# Fitting a minibinder to an ACB domain

The surface this binder covers belongs to an ACB domain-containing protein from Streptomyces and is built mostly from helices. It offers a nonpolar patch of leucine, phenylalanine and isoleucine side chains, along with lysines, aspartates and a tryptophan. The 93-residue minibinder meets it with its third and fourth helices and the loop between them.

Target sequence: MSVGLDNPEFAQAAENIKRLTDTPDTDTRLKLYAYFQQAIIGDASTHAPAGTLDFAAKAKWHAWNEVRGMDQSEATLKYIELAKAVLQR

Starting binder: DDDDDDEGRRRAIRDVERMIRALRNGDKDVDRLKRLIQSIARSSQGMPPRARRIVFLAILVVDDLDDDDDDDDDDNKRTLMKLLSRLRRLLRQ

Predicted starting complex, target first:
């Protein structure tokens, strides 16, 4: 089945999230980031970012790594579901 | 077979290739990537819908570079490279 960049609903969901003026909380943003990257690239790299004090980058990698092994088609659907929930807040 | 459509597509391919080259050269500033993606976006009106979707996604990734620290840039650059490679392939068909 199609990966995220081949799914028009995924692209629309990403645009809708970008247009938000009221950003969602940090946990939700990390989940959106994780599903987004998993849908496009697949699994995170096997090693966390090399920076010693970049906690934001490490948090993003860890969120992405939490969905390691998730199929790219499933990550696409999870992104869309979460984006829709955010837009209904 | 319109010549204007081919010129627009060839221009877009060149812009995509410039962006790929900038990413491969490393330590490029975000402002340059933003200018290149804006050039691609201006050419996107004549692209098929699948290619336009990829341009939208690439814009979002470039915007995320502006909001994040340098360490995030490696992951986002990998994502951007994947999107640009797919876009280049679509435009060359």
């Amino acid at each position: 089945m199609s990966v995220g960049l081949d799914n028009p609903e995924f692209a629309q969901a990403a645009e809708n999230i970008k247009r938000l003026t009221d950003t969602p909380d940090t946990d939700t943003r990390l989940k959106l980031y994780a599903y987004f990257q998993q849908a496009i690239i697949g699994d995170a790299s096997t090693h966390a970012p090399a920076g010693t004090l970049d906690f934001a980058a490490k948090a993003k990698w860890h969120a992405w790594n939490e969905v390691r092994g998730m199929d790219q088609s499933e990550a696409t659907l999870k992104y869309i579901e979460l984006a829709k929930a955010v837009l209904q807040r | 077979d319109d010549d204007d459509d081919d010129e627009g597509r060839r221009r877009a391919i060149r812009d995509v290739e410039r962006m790929i080259r900038a990413l491969r050269n490393g330590d490029k500033d975000v402002d340059r990537l933003k200018r290149l993606i804006q050039s691609i976006a201006r050419s996107s009106q004549g692209m098929p819908p699948r290619a336009r979707r990829i341009v939208f996604l690439a814009i979002l990734v470039v915007d995320d570079l502006d909001d994040d620290d340098d360490d995030d840039d490696d992951d986002n650059k990998r994502t951007l490279m994947k999107l640009l490679s797919r876009l280049r392939r679509l435009l060359r068909q």

Every structure and every shift in binding described here is a computed prediction, and nothing has been measured. Each round alters the incumbent, the best design so far, and a change is carried forward only if its variant takes that place.

## Helix 4 and its polar contacts

Might the N76A variant be expected to bind the target more poorly? No; it should bind better, and it becomes the incumbent. The asparagine on helix 4 only grazes the target's Y33 and Q37, and alanine makes no lasting contact. Elsewhere, binder D71 now rests against target P49, and binder K82 against target I41. Perhaps removing a polar group with no good partner lets the helix settle.

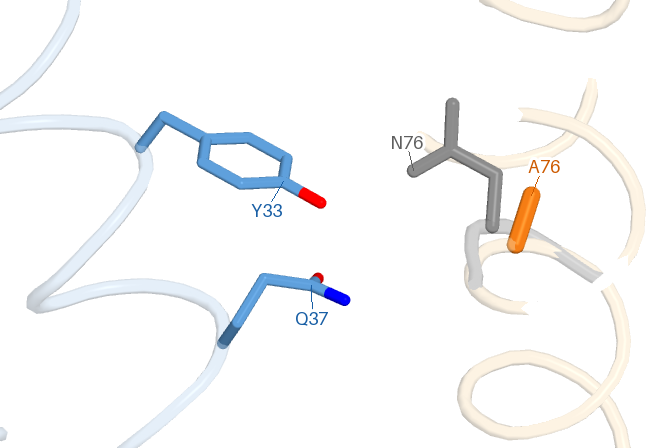
N76A beside target Y33 and Q37, with the old side chain in gray, the new one in orange and target residues in blue. Throughout, dashed lines are the polar contacts of just the one model drawn; the description keeps to bonds found in a majority of the models.

Which direction does the predicted affinity move with D72E? Nowhere; it stays about where it is, and so does the incumbent. At the start of helix 4, the longer acid lies against the target's K60 instead of A57, but both acids form a salt bridge to K60. The extra methylene seems to add little.

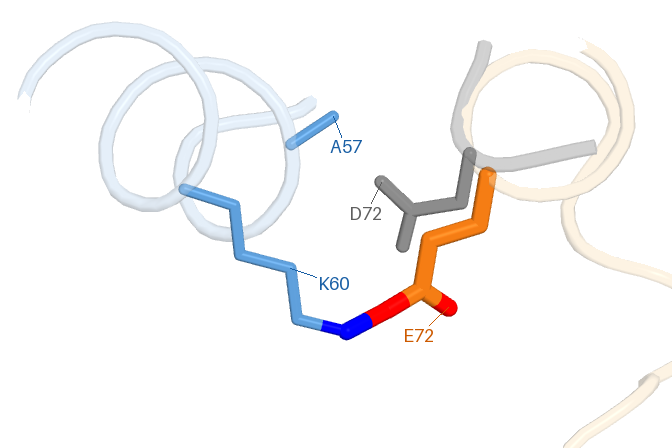
D72E with target A57 and K60.

Is modelled binding gained or reduced with R86H? Gained, and the histidine is carried forward. Far along helix 4, arginine leans on the target's L5 and pairs with the charge of D6. Histidine keeps the L5 contact and hydrogen-bonds to D6 instead. A compact ring may serve the same partners while giving up less freedom than a long, flexible chain.

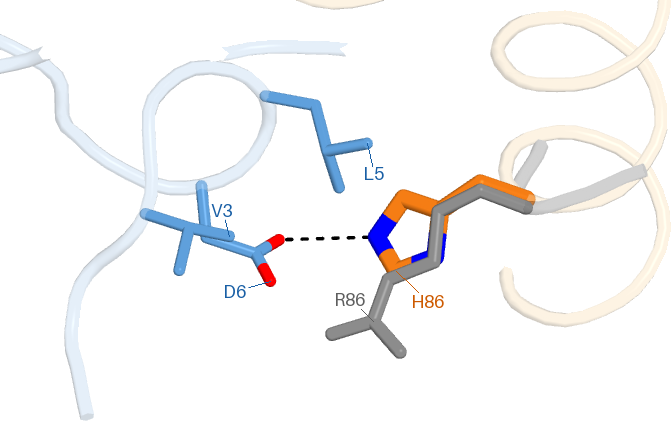
R86H near target V3, L5 and D6.

## The nonpolar face of helix 3

Is the computed effect of I54T on affinity positive, negative, or null? Essentially null, so isoleucine stays. It sits against the target's L5, which threonine hardly reaches. Binder L57 picks up contact with L5 in this variant, which may make up the difference.

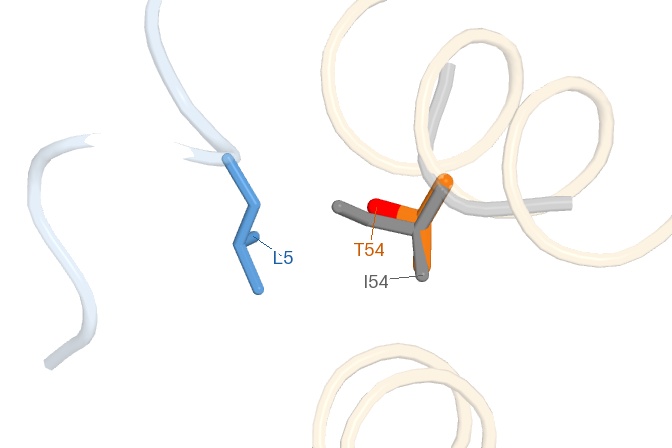
I54T next to target L5.

Would you call V61Y a gain or a loss for binding? A large loss, by prediction, and it is dropped. Valine fits against the target's F36, whereas tyrosine lies against K18. Its neighbors shift too: binder R53, L57 and L60 lose target P8, F10 and A14 respectively, while L57 moves toward A14 and E15 and binder T79 reaches F36. The ring is probably too bulky for the valine's place and displaces the helix.

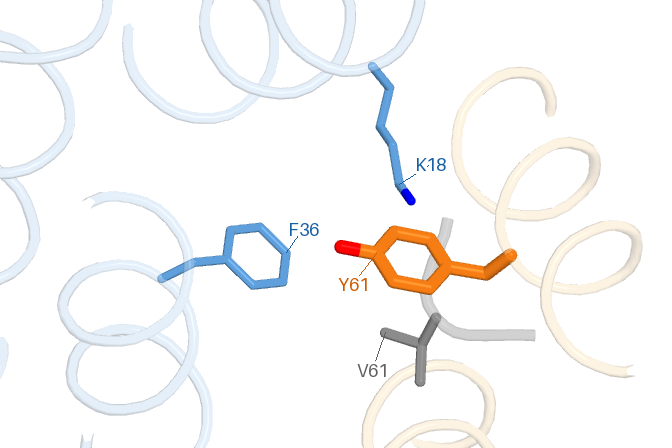
V61Y with target K18 and F36.

## The connecting loop and the length of helix 4

Hypothetically, would D71H make this binder worse or better? Neither, the prediction says, and the incumbent holds. This loop aspartate lies near the target's D54, another negative charge. Histidine removes that repulsion and touches D54, and binder D69 is no longer close to that acid either. However, the salt bridge from binder D72 to target K60 disappears, so the effects may cancel.

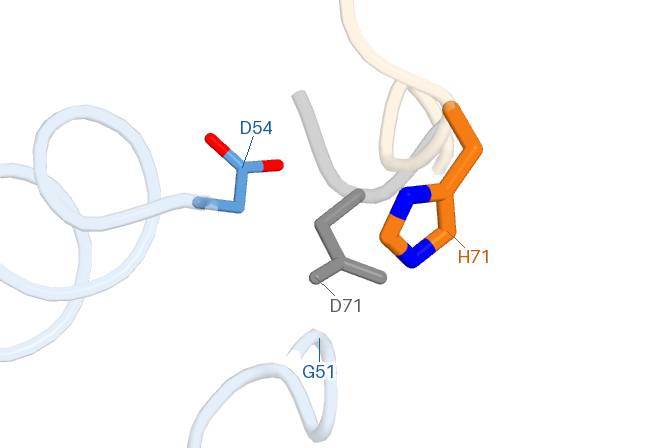
D71H near target G51 and D54, with the old binder overlaid on the new pose.

Might R78L/H86N be expected to weaken binding? Yes, far poorer binding is expected, and neither change is kept. Leucine preserves the arginine's contact with target I41. Asparagine touches target M1 and L5 but lacks the histidine's hydrogen bond to D6, and binder K82 leaves L5. New contacts from binder L57 to target A11 and binder D75 to target Y33 do not rescue it. Either helix 4 change could be responsible.

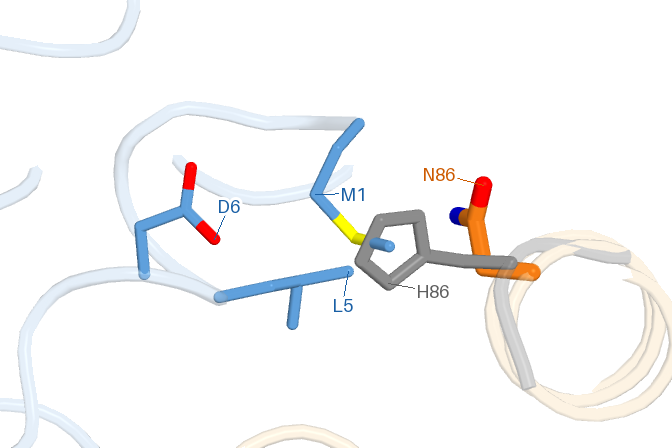
H86N among target M1, L5 and D6.

Which way does the modelled affinity move with D71L? It stays put, and aspartate remains in the loop. Leucine escapes the repulsion from target D54 but finds no stable partner. Binder R78 gains a hydrogen bond to the backbone of target D43, while binder D72 loses its bridge to K60 and binder K82 comes off I40. Again, removing this charge brings no net benefit.

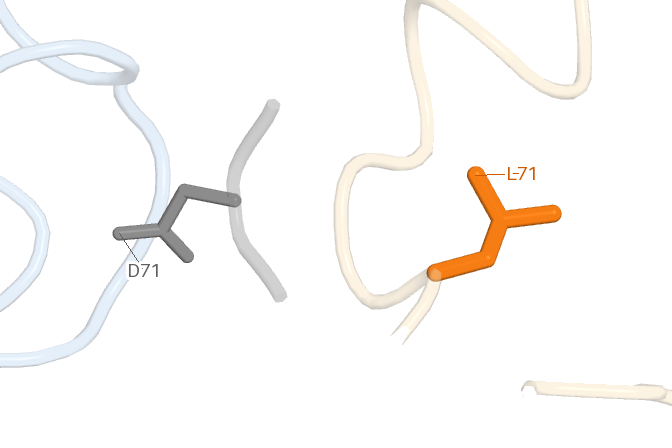
D71L, with the old binder overlaid on the new pose and no target residue near enough to draw.

Is predicted binding gained or reduced with L83A? Reduced, and sharply, so leucine stays. From helix 4 it spans the target's L5 and I40, whereas alanine only brushes L5. Binder I54 and K82 lose L5 as well. The leucine seems to hold together a nonpolar cluster that a methyl group cannot fill.

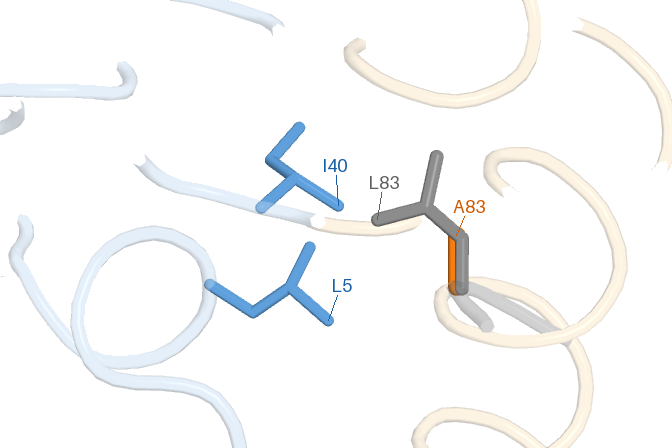
L83A with target L5 and I40.

Is the expected effect of D75H positive, negative, or null? Strongly negative, and the change is discarded. Both side chains lie against the target's W64 from helix 4, and histidine even adds a hydrogen bond to Y33. Binder I54 slips off target L5, but the contacts do not explain so large a loss.

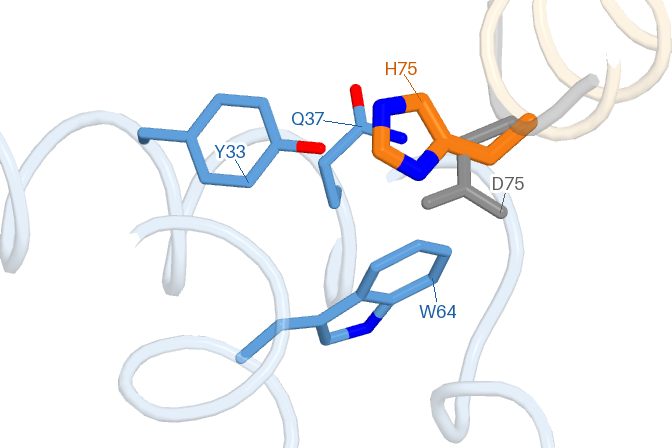
D75H beside target Y33, Q37 and W64.

## Across both helices

In your view, is F56A/R78L a gain or a loss? Seemingly a loss in predicted binding, so the incumbent stands. On helix 3, alanine gives up most of the phenylalanine's contact with target E15, while on helix 4 leucine still meets I41. Binder H86 loses its hydrogen bond to target D6 and binder K82 leaves L5, although binder L57, L60 and D75 gain target A11, E15 and Y33. Both variants carrying R78L fare badly, which casts suspicion on it without isolating it.

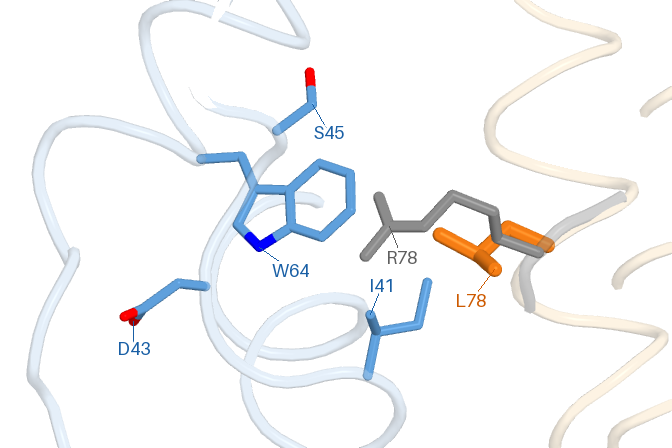
R78L among target I41, D43, S45 and W64.

Would I54M/L60M make the binder worse or better? Worse, as computed, and both changes are set aside. Methionine 54 keeps the contact with target L5, while methionine 60 keeps target A14 but loses K18. Flexible chains may fit this face of helix 3 less snugly than branched ones, though their separate effects are unknown.

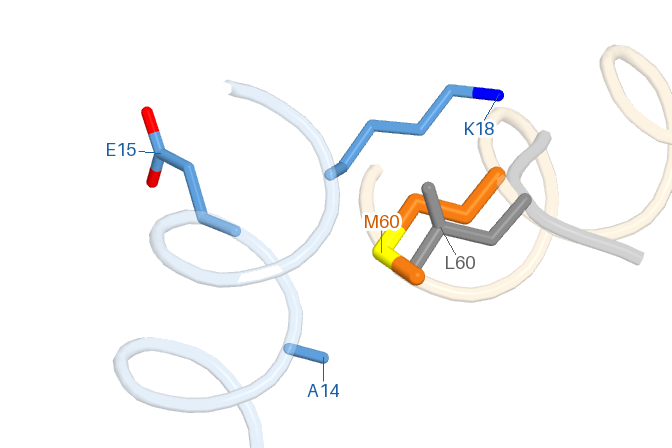
L60M with target A14, E15 and K18.

Might D72E be expected to bind more poorly now that the binder carries H86? No; binding should again be similar, and aspartate stays. Glutamate once more shifts from target A57 onto K60 and preserves the salt bridge, suggesting that either length of acid will do.

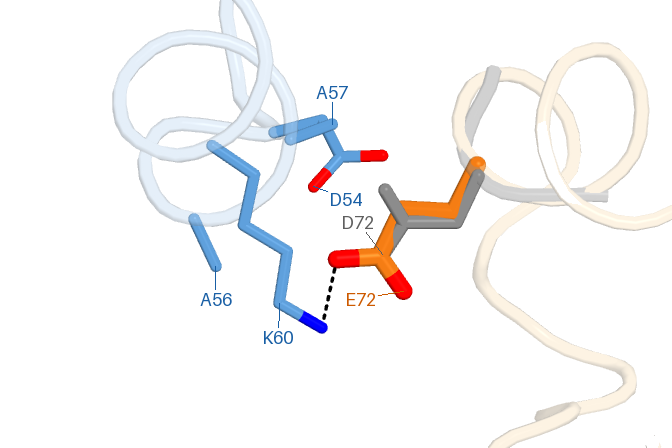
D72E near target D54, A56, A57 and K60.

Where does the computed affinity go with K82V? Nowhere much, so lysine is retained. It stretches from helix 4 across the target's L5, I40 and I41, whereas valine reaches only I40. The wider reach apparently adds little, or valine's nonpolar character offsets its loss.

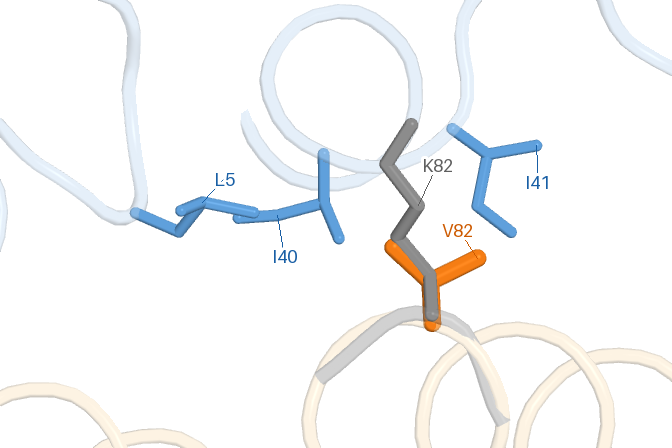
K82V with target L5, I40 and I41.

Is binding predicted to be gained or reduced with L60V? Gained, and this variant is the new incumbent. Leucine lies against the target's A14 and K18, but valine meets F36. Binder L57 gains target L5, and binder D64 forms a salt bridge with target K60. The shorter, branched side chain plausibly lets helix 3 sit more closely on the nonpolar patch.

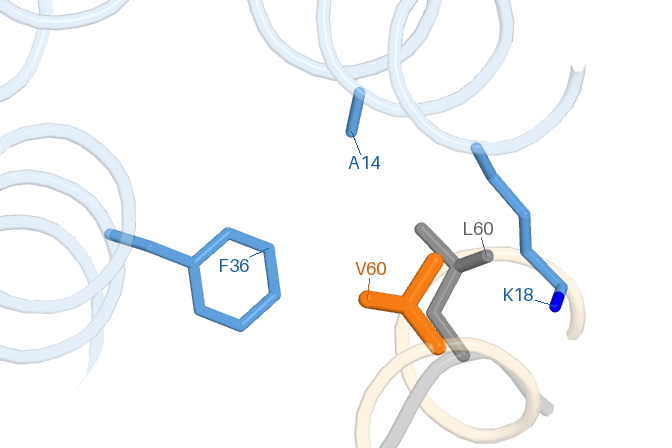
L60V among target A14, K18 and F36.

## Charged side chains around the patch

Is the modelled effect of D63S positive, negative, or null? Negative, so aspartate is kept. It forms a salt bridge from helix 3 to the target's K18, which neutral serine scarcely touches. With no other contacts altered, the lost charge pair is the likely cause.

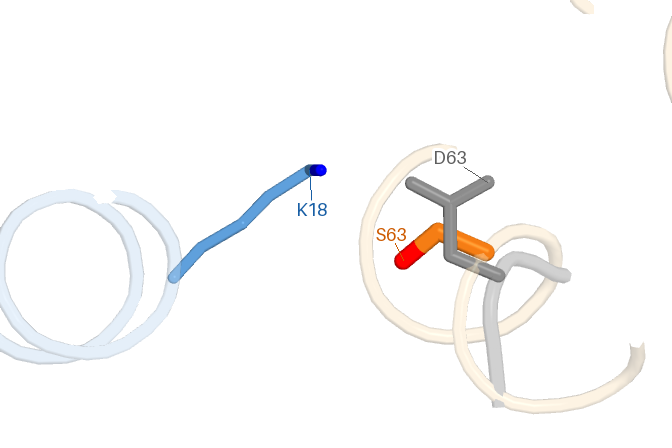
D63S next to target K18.

Would you judge R78G a gain or a loss? A heavy predicted loss, and the incumbent is unchanged. Arginine lies along the target's I41, and glycine has no side chain to cover it. Glycine also tends to destabilize helices, so both packing and the shape of helix 4 may suffer.

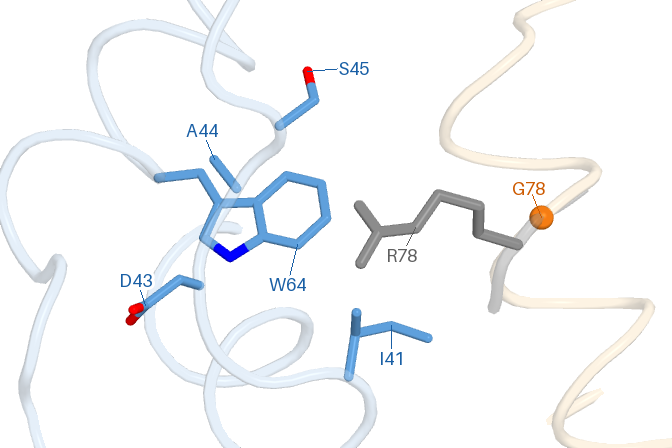
R78G with target I41, D43, A44, S45 and W64.

Hypothetically, would R53E/D68S make binding worse or better? Worse, by prediction, and the pair is dropped. On helix 3, glutamate keeps the arginine's contacts with target P8 and A11. In the loop, serine skims target D54, where aspartate has no regular partner. Binder L57 loses target L5, and binder D72 its bridge to K60. A new acid near the target's D6 could be unfavorable, but the two changes cannot be separated.

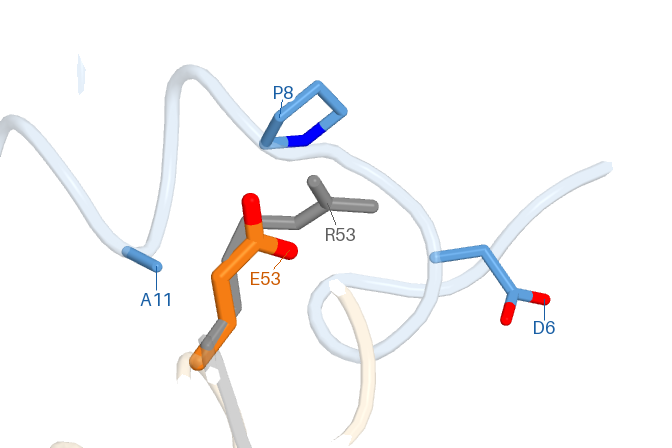
R53E near target D6, P8 and A11.

Might R53G/D70T be expected to bind more poorly? No; it should bind better, and it becomes the incumbent. Glycine gives up target P8 and nearly all contact with A11, which binder L57 now covers. Loop position 70 has no persistent contact before or after, and binder D71 leaves target P49. Removing the arginine may make room for L57, or threonine may ease repulsion in the acidic loop, but neither can take the credit alone.

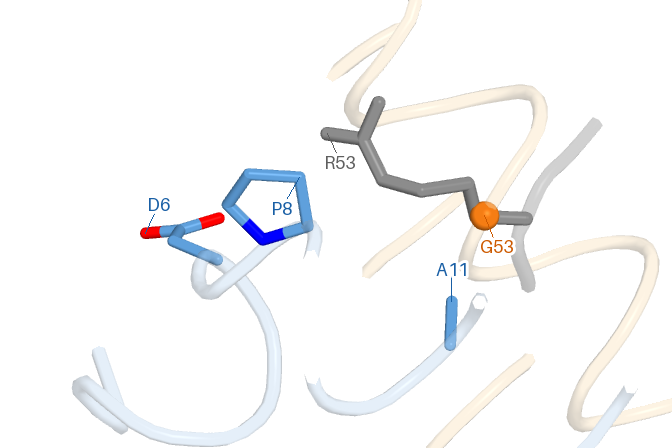
R53G near target D6, P8 and A11.

## The whole interface

The best design overall carries R53G/L60V/D70T/N76A/R86H and is predicted to bind far better than the starting binder, with a confidently modelled interface.

Final sequence: DDDDDDEGRRRAIRDVERMIRALRNGDKDVDRLKRLIQSIARSSQGMPPRARGIVFLAIVVVDDLDDDDTDDDDDAKRTLMKLLSHLRRLLRQ

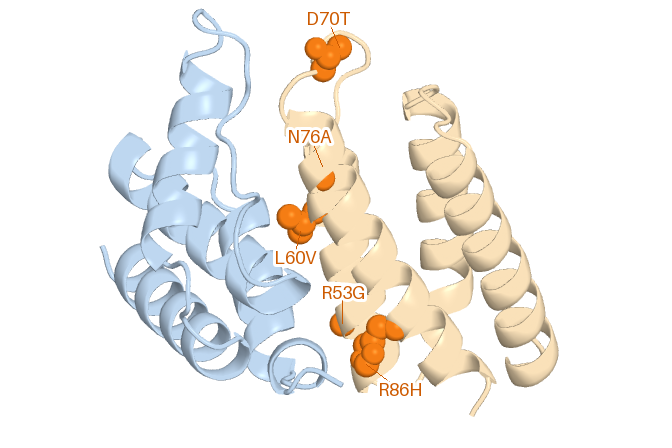
The final complex, with the target in pale blue, the binder in pale orange and side chains that differ from the start as orange spheres.

What, then, does this target want? The predictions favor closely fitted nonpolar side chains at the center: binder L57 on target F10, A11 and F36, valines at binder positions 60 and 61 on F36, and binder L83 on I40. Binder F56, against target E15 and K18, and T79, hydrogen-bonded to Q37, extend that surface, though neither is tested alone.

Around it, they favor an acid at binder position 63 for target K18, arginine at 78 along I41, aspartate at 75 against W64, histidine at 86 for L5 and D6, and a small alanine at 76. Glycine at 53 and threonine at 70 are supported only as a pair. Binder positions 71, 72 and 82 tolerate the alternatives tried, and 54 accepts threonine.

The predictions argue against a bulky ring at binder position 61, histidine at 75, removing the charge at 63, and cutting back the side chains at 78 or 83. They reward a size matched to each site: shortening a leucine helps at 60 and costs dearly at 83.